The starting design is a 74-residue minibinder with three helices, modelled against a CZB domain-containing protein from Helicobacter.

Target sequence: MGLVKLDHLLFKTNGYRAIFNEDLEAKFVGHHDCRLGKWYDSGNGKQFFSMLPSYAKLEPFHKEVHDNIVAAHEILKQHGNTRDCLDQIYDYFKKAEEASDGVVLCLDNLVQEKLSSLS

Starting binder sequence: RSAWNRIMRVMAKIQAELLDAGIKSYKENGGKVDFEKIYKYLKKILDEMIKDFSEKSKKKARKQFDIMMDELMF

Predicted structure:
């Protein structure tokens, strides 16, 4: 669980780095192809947590994080520099931060729901 | 109880502050982000957020903060 949360935070950090350094060549995977996505789709997440109430809530938040980071980077690629599209990029990043709060909350809730289910 | 979950919530809040500080620095410095100044600023916010954590949890939180900032700067 901890490595998955850390990987999720580092995905956002890499998005911010690409924007601040104007890295047009940066690559971003979809939400199914990162470590959290693999954990969710077919890994320990699915195996041990898929029956819990917060599990289904995780995916739409996780998808929103990836989609908004990718969209911000696509806007950078369209303009060729961050300065000319900074406000649009900021809007996408704010949406990614809001969705990321949902991801973290769902992962925390899954731990508590699992502990309660083992009684 | 879940000390790791508290640390990760702190790290998520620090990332939101990083976004706002990065945008501000980008605008103030003509398109160049001053990551060293941001590091110092965010470190102060981190220390306030964890002030009531155990010393063991503070050490873990500071380690995770440095990992995140190293990823950003390199």
């Amino acid at each position: 669980m901890g490595l998955v949360k850390l990987d999720h935070l580092l995905f956002k950090t890499n998005g911010y780095r690409a924007i601040f350094n104007e890295d047009l060549e940066a690559k971003f995977v979809g939400h199914h192809d990162c470590r959290l996505g693999k954990w969710y789709d077919s890994g320990n997440g699915k195996q041990f947590f898929s029956m819990l109430p917060s599990y289904a809530k995780l995916e739409p938040f996780h998808k929103e994080v990836h989609d908004n980071i990718v969209a911000a980077h696509e806007i950078l690629k369209q303009h060729g520099n961050t300065r000319d599209c900074l406000d649009q990029i900021y809007d996408y990043f704010k949406k990614a931060e809001e969705a990321s709060d949902g991801v973290v909350l769902c992962l925390d809730n899954l731990v508590q729901e699992k502990l309660s289910s083992l009684s | 109880r879940s000390a790791w979950n508290r640390i990760m919530r702190v790290m998520a809040k620090i990332q939101a502050e990083l976004l706002d500080a990065g945008i501000k620095s980008y605008k103030e410095n003509g398109g160049k982000v001053d990551f060293e100044k941001i590091y110092k600023y965010l470190k102060k916010i981190l220390d306030e957020m964890i002030k009531d954590f155990s010393e063991k949890s503070k050490k873990k939180a500071r380690k995770q903060f440095d990992i995140m900032m190293d990823e950003l700067m390199f």

The binder's first helix supplies most of the interface. At one end, its Arg9 forms a salt bridge with target Asp108, and in the middle its Gln15 hydrogen bonds to target Lys12 and Thr13. Further along, binder Leu19, Ile23 and Tyr26 cover a hydrophobic patch that includes target Tyr16, Phe20, Leu86 and Tyr90. From the third helix, binder Glu71 and Leu72 meet the target around Thr13 and Arg17.

All structures and outcomes here come from computer prediction, and none has been measured in a laboratory. Each step mutates the running best and is compared with it.

## Step 1: I23V and M68I

Binder Ile23 rests against target Phe20, Leu86 and Tyr90, while binder Met68 only grazes target Leu10 and Thr13. With valine and isoleucine in their places, the design is predicted to bind more tightly and becomes the running best.

Val23 keeps all three partners, Ile68 packs against target Leu9, and binder Lys27 gains a salt bridge to target Asp87. Better hydrophobic packing from the third helix may help, but the pair does not reveal which mutation matters.

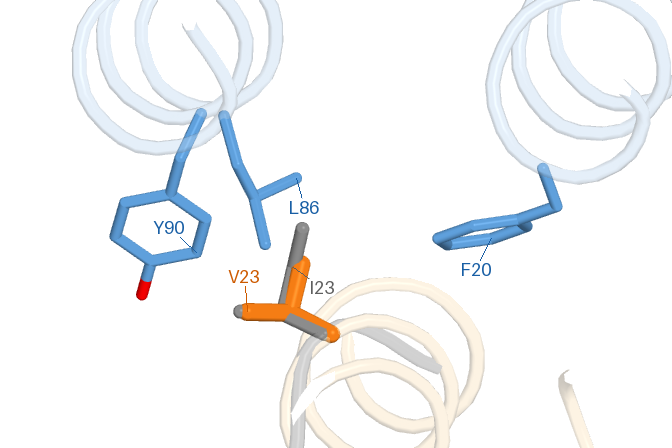
I23V beside target Phe20, Leu86 and Tyr90, with the old side chain gray, the new one orange and target residues blue. In every panel, a dashed line is a polar contact in that particular model; the text follows the consensus of the predictions, so the two can differ.

## Step 2: Q15S

Serine replaces binder Gln15, which lies against target Leu9 and Lys12 and hydrogen bonds to Lys12, Thr13 and the Leu9 backbone. The mutation is predicted to stabilize the complex and is carried forward.

Ser15 hydrogen bonds to target Lys12 and Glu97. A hydroxyl can both donate and accept a hydrogen bond, which may suit this oppositely charged pair well enough to outweigh the lost packing.

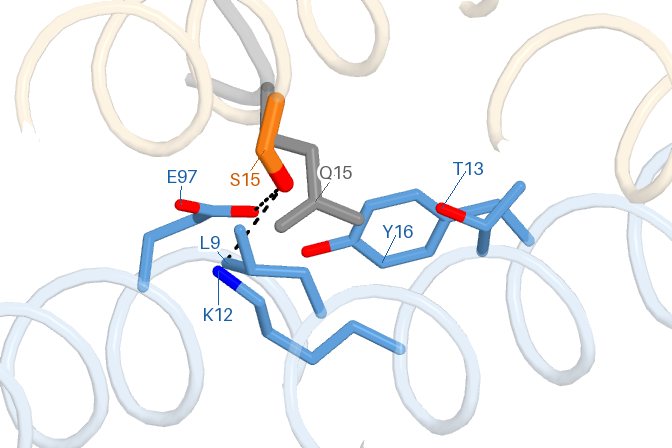
Q15S among target Leu9, Lys12, Thr13, Tyr16 and Glu97.

## Step 3: S15E and F74K

Binder Ser15, bonded to target Lys12 and Glu97, becomes glutamate. Binder Phe74, whose backbone hydrogen bonds to target Arg17, becomes lysine. Predicted binding is stronger, and both mutations join the running best.

Glu15 forms a salt bridge with target Lys12, hydrogen bonds to Thr13 and lies along Leu9 and Tyr16. Lys74 hardly reaches target Arg17. The contacts point to glutamate as the likelier contributor, although it is not tested alone.

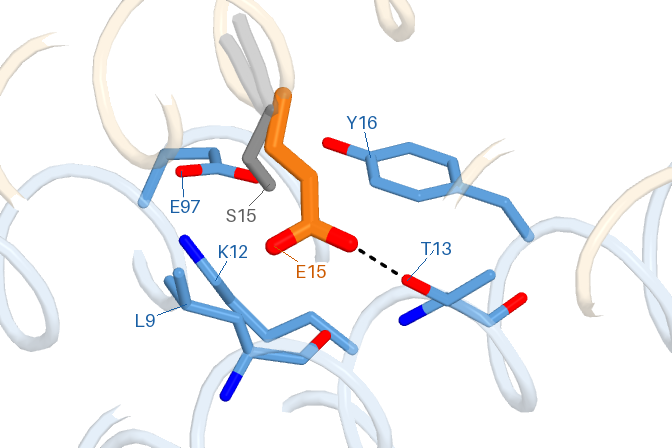
S15E with target Leu9, Lys12, Thr13, Tyr16 and Glu97.

## Step 4: A12V and L72M

Binder Ala12 sits just within reach of target Leu9 and Val104, and binder Leu72 leans on target Tyr16 and Arg17. Changing them to valine and methionine is predicted to destabilize the complex, so neither is kept.

Val12 meets target Val104, and Met72 extends to target Thr13 and Phe20. However, binder Glu15 and Leu18 lose contact with target Tyr16, and Glu15 loses its bond to the target Thr13 backbone. The new contacts may come at the expense of an existing fit.

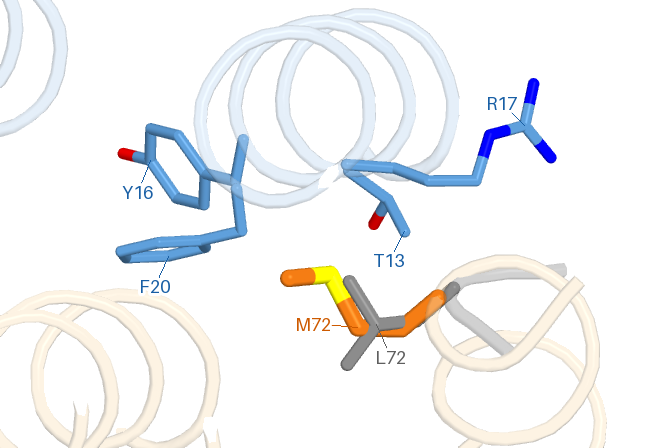
L72M near target Thr13, Tyr16, Arg17 and Phe20.

## Step 5: R1Y and E15F

Aromatic rings replace binder Arg1, which has no lasting target contact, and binder Glu15, the partner of target Lys12 and Thr13. Predicted binding is about the same, and the running best stands.

Tyr1 touches target Val111, while Phe15 lies against target Leu9, Lys12, Tyr16 and Glu97. The salt bridge at position 15 therefore seems replaceable, perhaps because added nonpolar packing makes up for it.

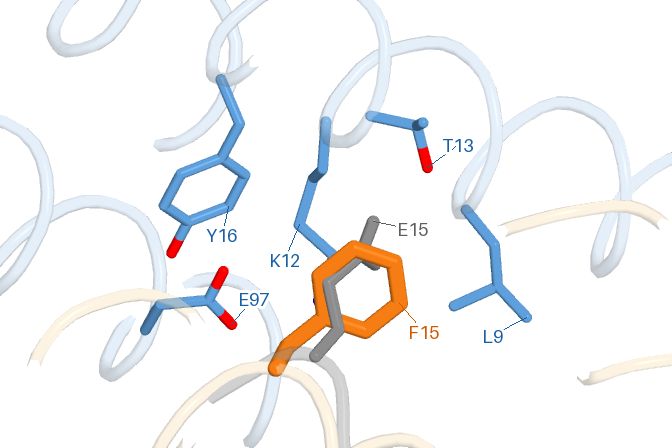
E15F among target Leu9, Lys12, Thr13, Tyr16 and Glu97.

## Step 6: L18F and F35L

Binder Leu18, on target Tyr16, and binder Phe35, on target Phe20, exchange residue types. This variant is predicted to bind more weakly and is set aside.

Phe18 reaches both target rings, but Leu35 makes no steady contact with the target. Binder Glu71 also stops packing against target Thr13 and Asn14, and binder Tyr26 loses its hydrogen bond to target Glu22. Moving the bulk may alter how the helices sit.

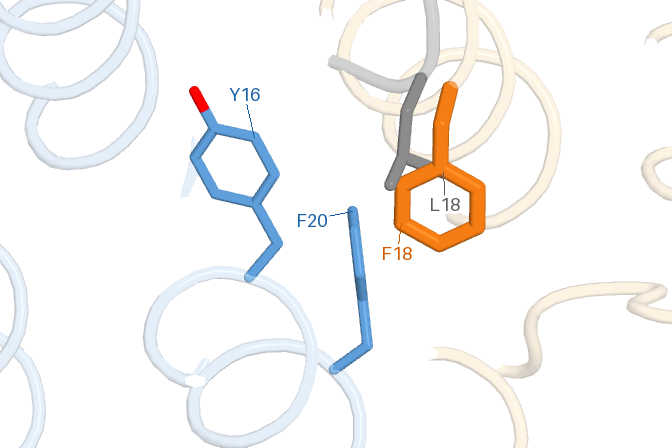
L18F beside target Tyr16 and Phe20.

## Step 7: A12Q and Q64N

Binder Ala12, at the edge of target Leu9 and Val104, grows to glutamine, while binder Gln64, which brushes target Leu6, shortens to asparagine. The predicted stability of the complex is essentially unchanged, and neither mutation is adopted.

Gln12 hydrogen bonds to target Lys12, Glu97, Ser100 and Asp101, and Asn64 stays peripheral. Polar groups give up bonds to water when they enter an interface, which may explain why this network brings no net gain.

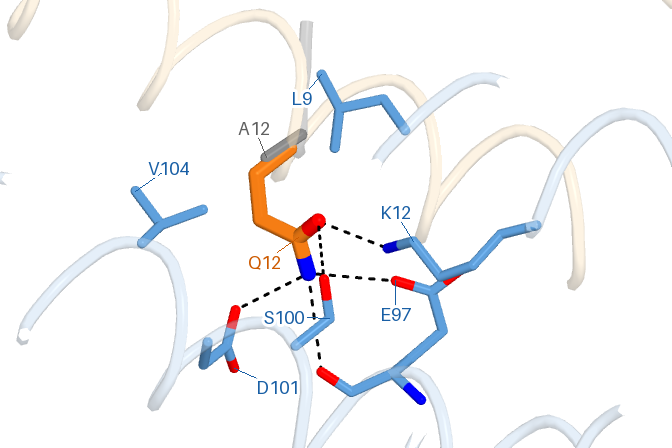
A12Q with target Leu9, Lys12, Glu97, Ser100, Asp101 and Val104.

## Step 8: R1N and E15K

Binder Arg1, without a steady partner, becomes asparagine, and binder Glu15, salt-bridged to target Lys12, becomes lysine. Predicted binding is far weaker, and the pair is dropped.

Asn1 finds no steady partner either. Lys15 still hydrogen bonds to target Thr13, but loses the salt bridge and the packing against target Leu9 and Tyr16. Placing a positive charge beside target Lys12 is a likely cause.

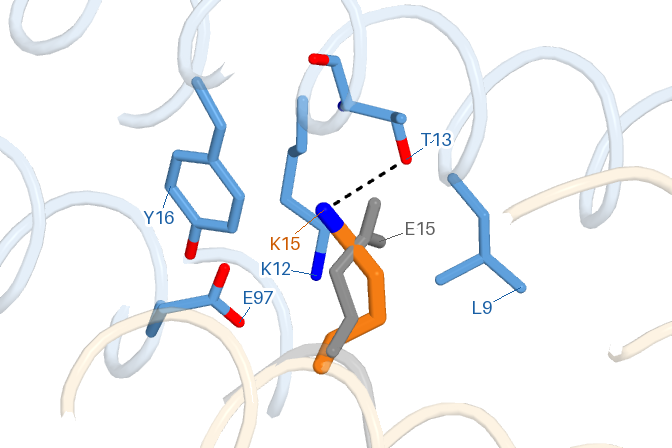
E15K among target Leu9, Lys12, Thr13, Tyr16 and Glu97.

## Step 9: E71Q

Binder Glu71 lies across target Leu10, Thr13 and Asn14 and holds target Arg17 through a salt bridge and a backbone hydrogen bond. Glutamine, its neutral counterpart, leaves predicted binding much as it was and is not retained.

Gln71 loses both links to target Arg17, but preserves the packing and hydrogen bonds to target Asn14. Shape and hydrogen bonding may matter more here than charge.

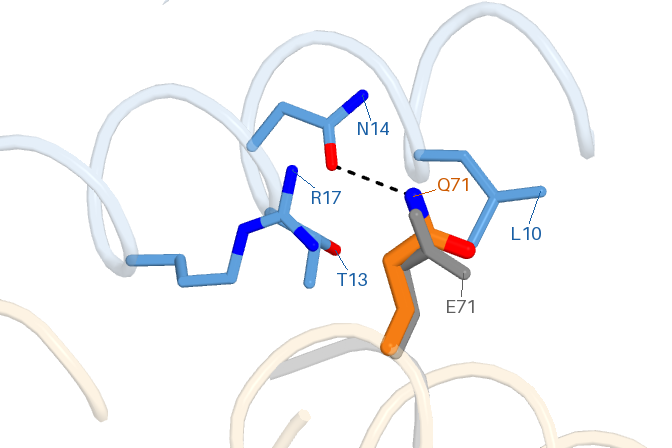
E71Q near target Leu10, Thr13, Asn14 and Arg17.

## Step 10: I67F and E71P

Phenylalanine replaces binder Ile67, which skims target Leu10, and proline replaces binder Glu71, which contacts target Leu10, Thr13, Asn14 and Arg17. Together they are predicted to destabilize the complex greatly, and both are discarded.

Phe67 settles on target Leu6 and Leu10, but Pro71 loses target Asn14 and Arg17. Proline also lacks the backbone amide hydrogen used within a helix, so it may distort this part of the binder.

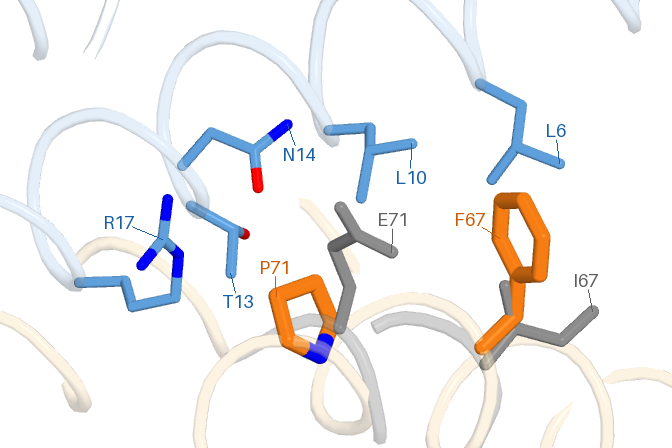
E71P and I67F with target Leu6, Leu10, Thr13, Asn14 and Arg17.

## Step 11: A16Y and Y26M

Binder Ala16, scarcely touching target Glu97, becomes tyrosine. Methionine replaces binder Tyr26, which covers target Thr82, Arg83 and Leu86 and hydrogen bonds to Glu22 and the Arg83 backbone. The variant is predicted to bind about as tightly, so the running best is unchanged.

The new tyrosine rests on target Glu97, and Met26 on target Phe20, Thr82 and Leu86. This packing may offset the lost hydrogen bonds.

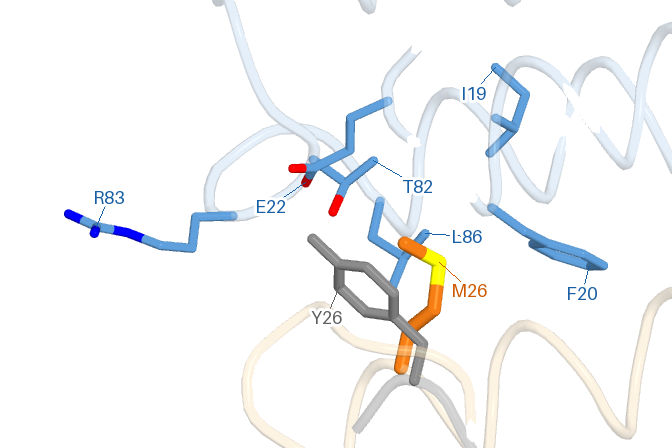
Y26M among target Ile19, Phe20, Glu22, Thr82, Arg83 and Leu86.

## Step 12: E71D and L72Y

Binder Glu71, spanning target Leu10, Thr13, Asn14 and Arg17, shortens to aspartate. Binder Leu72, against target Tyr16 and Arg17, enlarges to tyrosine. The design is predicted to bind much more weakly and goes no further.

Asp71 keeps the salt bridge but loses target Asn14, while Tyr72 leaves target Arg17 and reaches Thr13 and Phe20. As in step 4, binder Glu15 and Leu18 lose target Tyr16. A longer residue at 72 may crowd this region, although both steps include a second mutation.

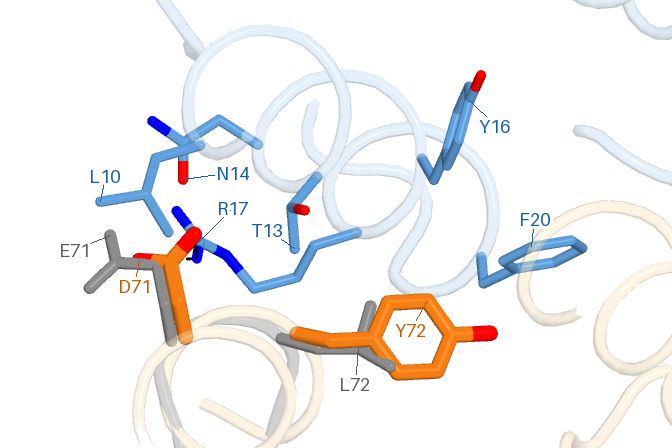
E71D and L72Y with target Leu10, Thr13, Asn14, Tyr16, Arg17 and Phe20.

## Step 13: L18G and I68E

Binder Leu18 contacts target Tyr16, and binder Ile68 contacts target Leu9. With glycine and glutamate in their places, predicted binding is far weaker, and the running best stays.

The binder can no longer be placed reliably, so there are no new contacts to interpret. On general grounds, glycine removes packing and tends to loosen a helix, while glutamate would bring a charge against a hydrophobic surface. Either could be responsible.

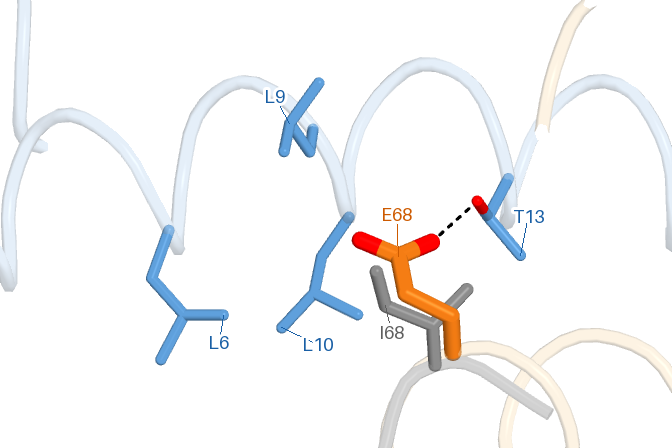
I68E with target Leu6, Leu9, Leu10 and Thr13.

## Step 14: R1N and G22L

Asparagine replaces the unengaged binder Arg1, and leucine replaces binder Gly22, which makes only glancing contact with target Phe20. The pair is predicted to stabilize the complex and gives a new running best.

Leu22 packs against target Tyr16 and Phe20, and binder Tyr26 now meets Phe20 too, although binder Leu18 loses Tyr16. Leucine plausibly fills an empty space beside the rings, and it favors a helix more than glycine does. Asn1 has no steady contact, making G22L the likelier cause, though this is not isolated.

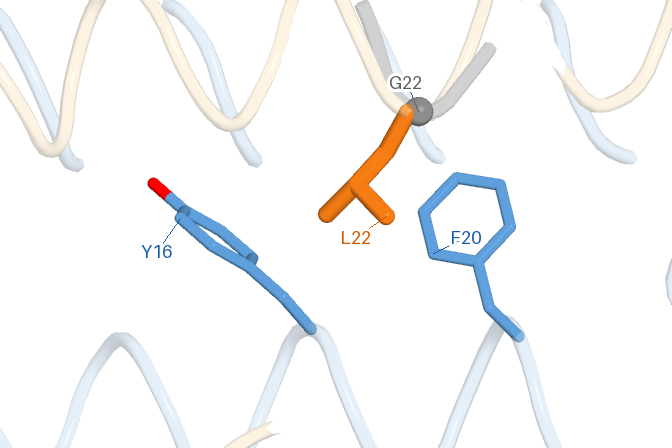
G22L beside target Tyr16 and Phe20.

## Step 15: W4Y and V23I

Binder Trp4, lying over target Gly2, becomes tyrosine, and binder Val23, on target Leu86 and Tyr90, returns to isoleucine. Little changes in predicted binding, and neither is kept.

Tyr4 adds a hydrogen bond to the target Gly2 backbone, and Ile23 extends to target Phe20. Binder Leu22 already covers that ring, perhaps leaving little to gain.

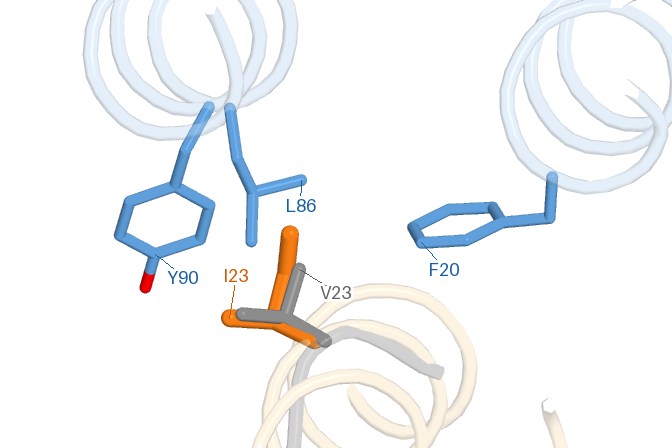
V23I near target Phe20, Leu86 and Tyr90.

## Step 16: V23I and Q64I

Isoleucine replaces both binder Val23, against target Leu86 and Tyr90, and binder Gln64, at the fringe of target Leu6. The complex is predicted to be about equally stable, so the running best holds.

Ile23 again reaches target Phe20, and Ile64 packs against target Leu6. Together with step 7, this suggests that position 64 has little influence.

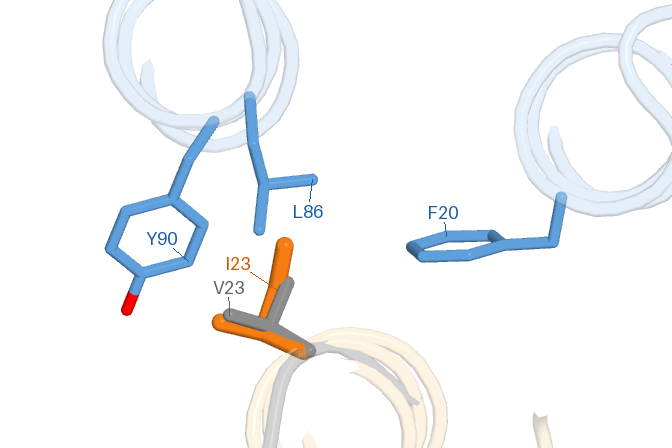
V23I with target Phe20, Leu86 and Tyr90.

## Step 17: W4Y and M11L

Binder Trp4 rests on target Gly2, and binder Met11 only brushes target Leu9. Substituting tyrosine and leucine makes no clear difference to predicted binding, and the variant is not taken forward.

Tyr4 bonds to the target Gly2 backbone, while Leu11 remains marginal. Binder Ile68 gains contact with target Leu9 as binder Glu71 loses a hydrogen bond to target Asn14, changes that may cancel.

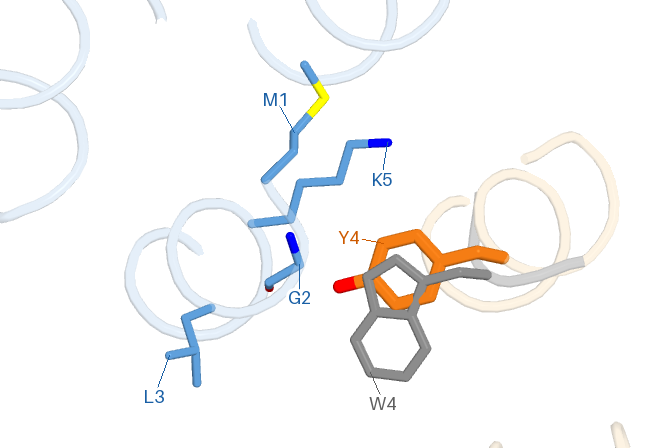
W4Y beside target Met1, Gly2, Leu3 and Lys5.

## Step 18: M11L and V23I

Leucine replaces binder Met11, at the edge of target Leu9, and isoleucine replaces binder Val23, on target Leu86 and Tyr90. Predicted binding stays level with the running best, which remains in place.

Leu11 still hardly meets target Leu9, Ile23 adds target Phe20, and binder Ile68 gains target Leu6 and Leu9. Both mutated positions appear to tolerate these conservative hydrophobic swaps.

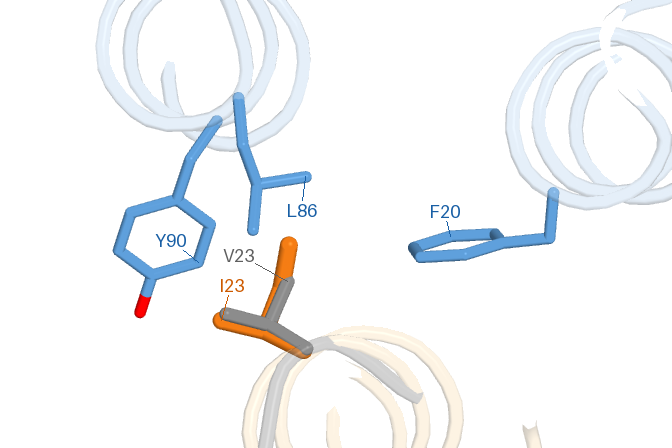
V23I against target Phe20, Leu86 and Tyr90.

## Step 19: W4Y

Binder Trp4, over target Gly2, changes to tyrosine on its own. The design is predicted to bind about as tightly as before, and tryptophan stays.

Tyr4 keeps the packing and adds the hydrogen bond to the target Gly2 backbone. Either ring seems adequate, possibly because that bond merely replaces one to water.

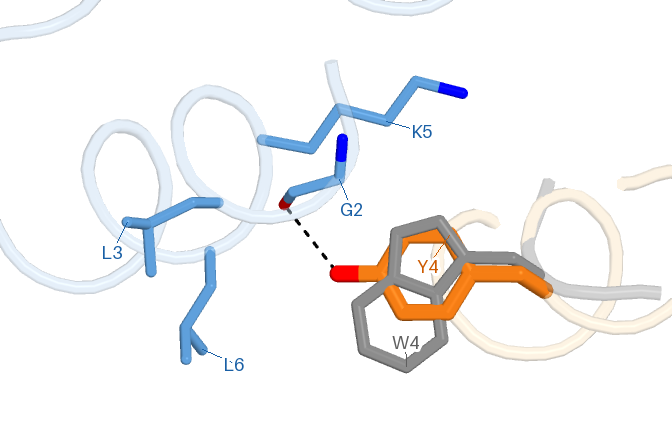
W4Y near target Gly2, Leu3, Lys5 and Leu6.

## The overall best and what the target favors

The best design comes from step 14. It carries R1N, Q15E, G22L, I23V, M68I and F74K relative to the start, and is predicted to bind far more tightly, with a confidently modelled interface.

Final binder sequence: NSAWNRIMRVMAKIEAELLDALVKSYKENGGKVDFEKIYKYLKKILDEMIKDFSEKSKKKARKQFDIIMDELMK

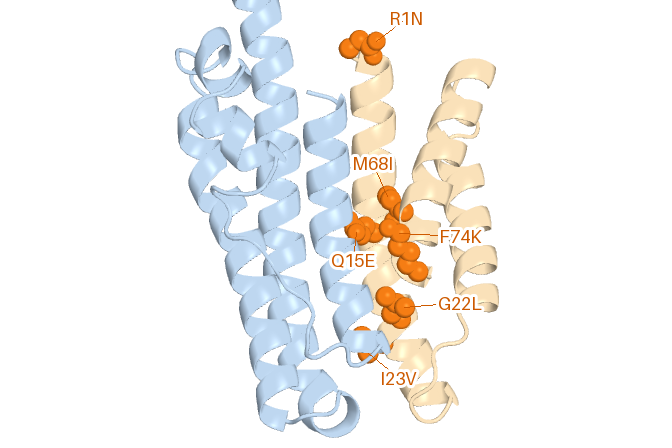
The whole final complex, with the target pale blue, the binder pale orange and side chains that differ from the start as orange spheres.

The predictions favor hydrophobic coverage of target Tyr16, Phe20, Leu86 and Tyr90, supplied by binder Leu19, Leu22, Tyr26 and either valine or isoleucine at 23. At binder position 15, facing target Lys12 and Thr13, serine is preferred to glutamine, and designs with glutamate or phenylalanine fare better still. On the third helix, the favored designs have a hydrophobic residue at 68, glutamate or glutamine at 71, and leucine at 72. Binder Asn5, Met8 and Arg9 hold the end near target Lys5 and Asp108, although, like Leu19, they are never varied.

The predictions argue against lysine at binder position 15, proline or aspartate at 71, longer residues at 72, glycine at 18 with glutamate at 68, and exchanging Leu18 and Phe35. Each warning rests on paired mutations, so individual blame is uncertain. Extra contacts from binder positions 1, 4, 12, 16 and 64 bring no evident benefit, and the favored designs are those that fill space over the target's aromatic patch while keeping both contacting helices seated.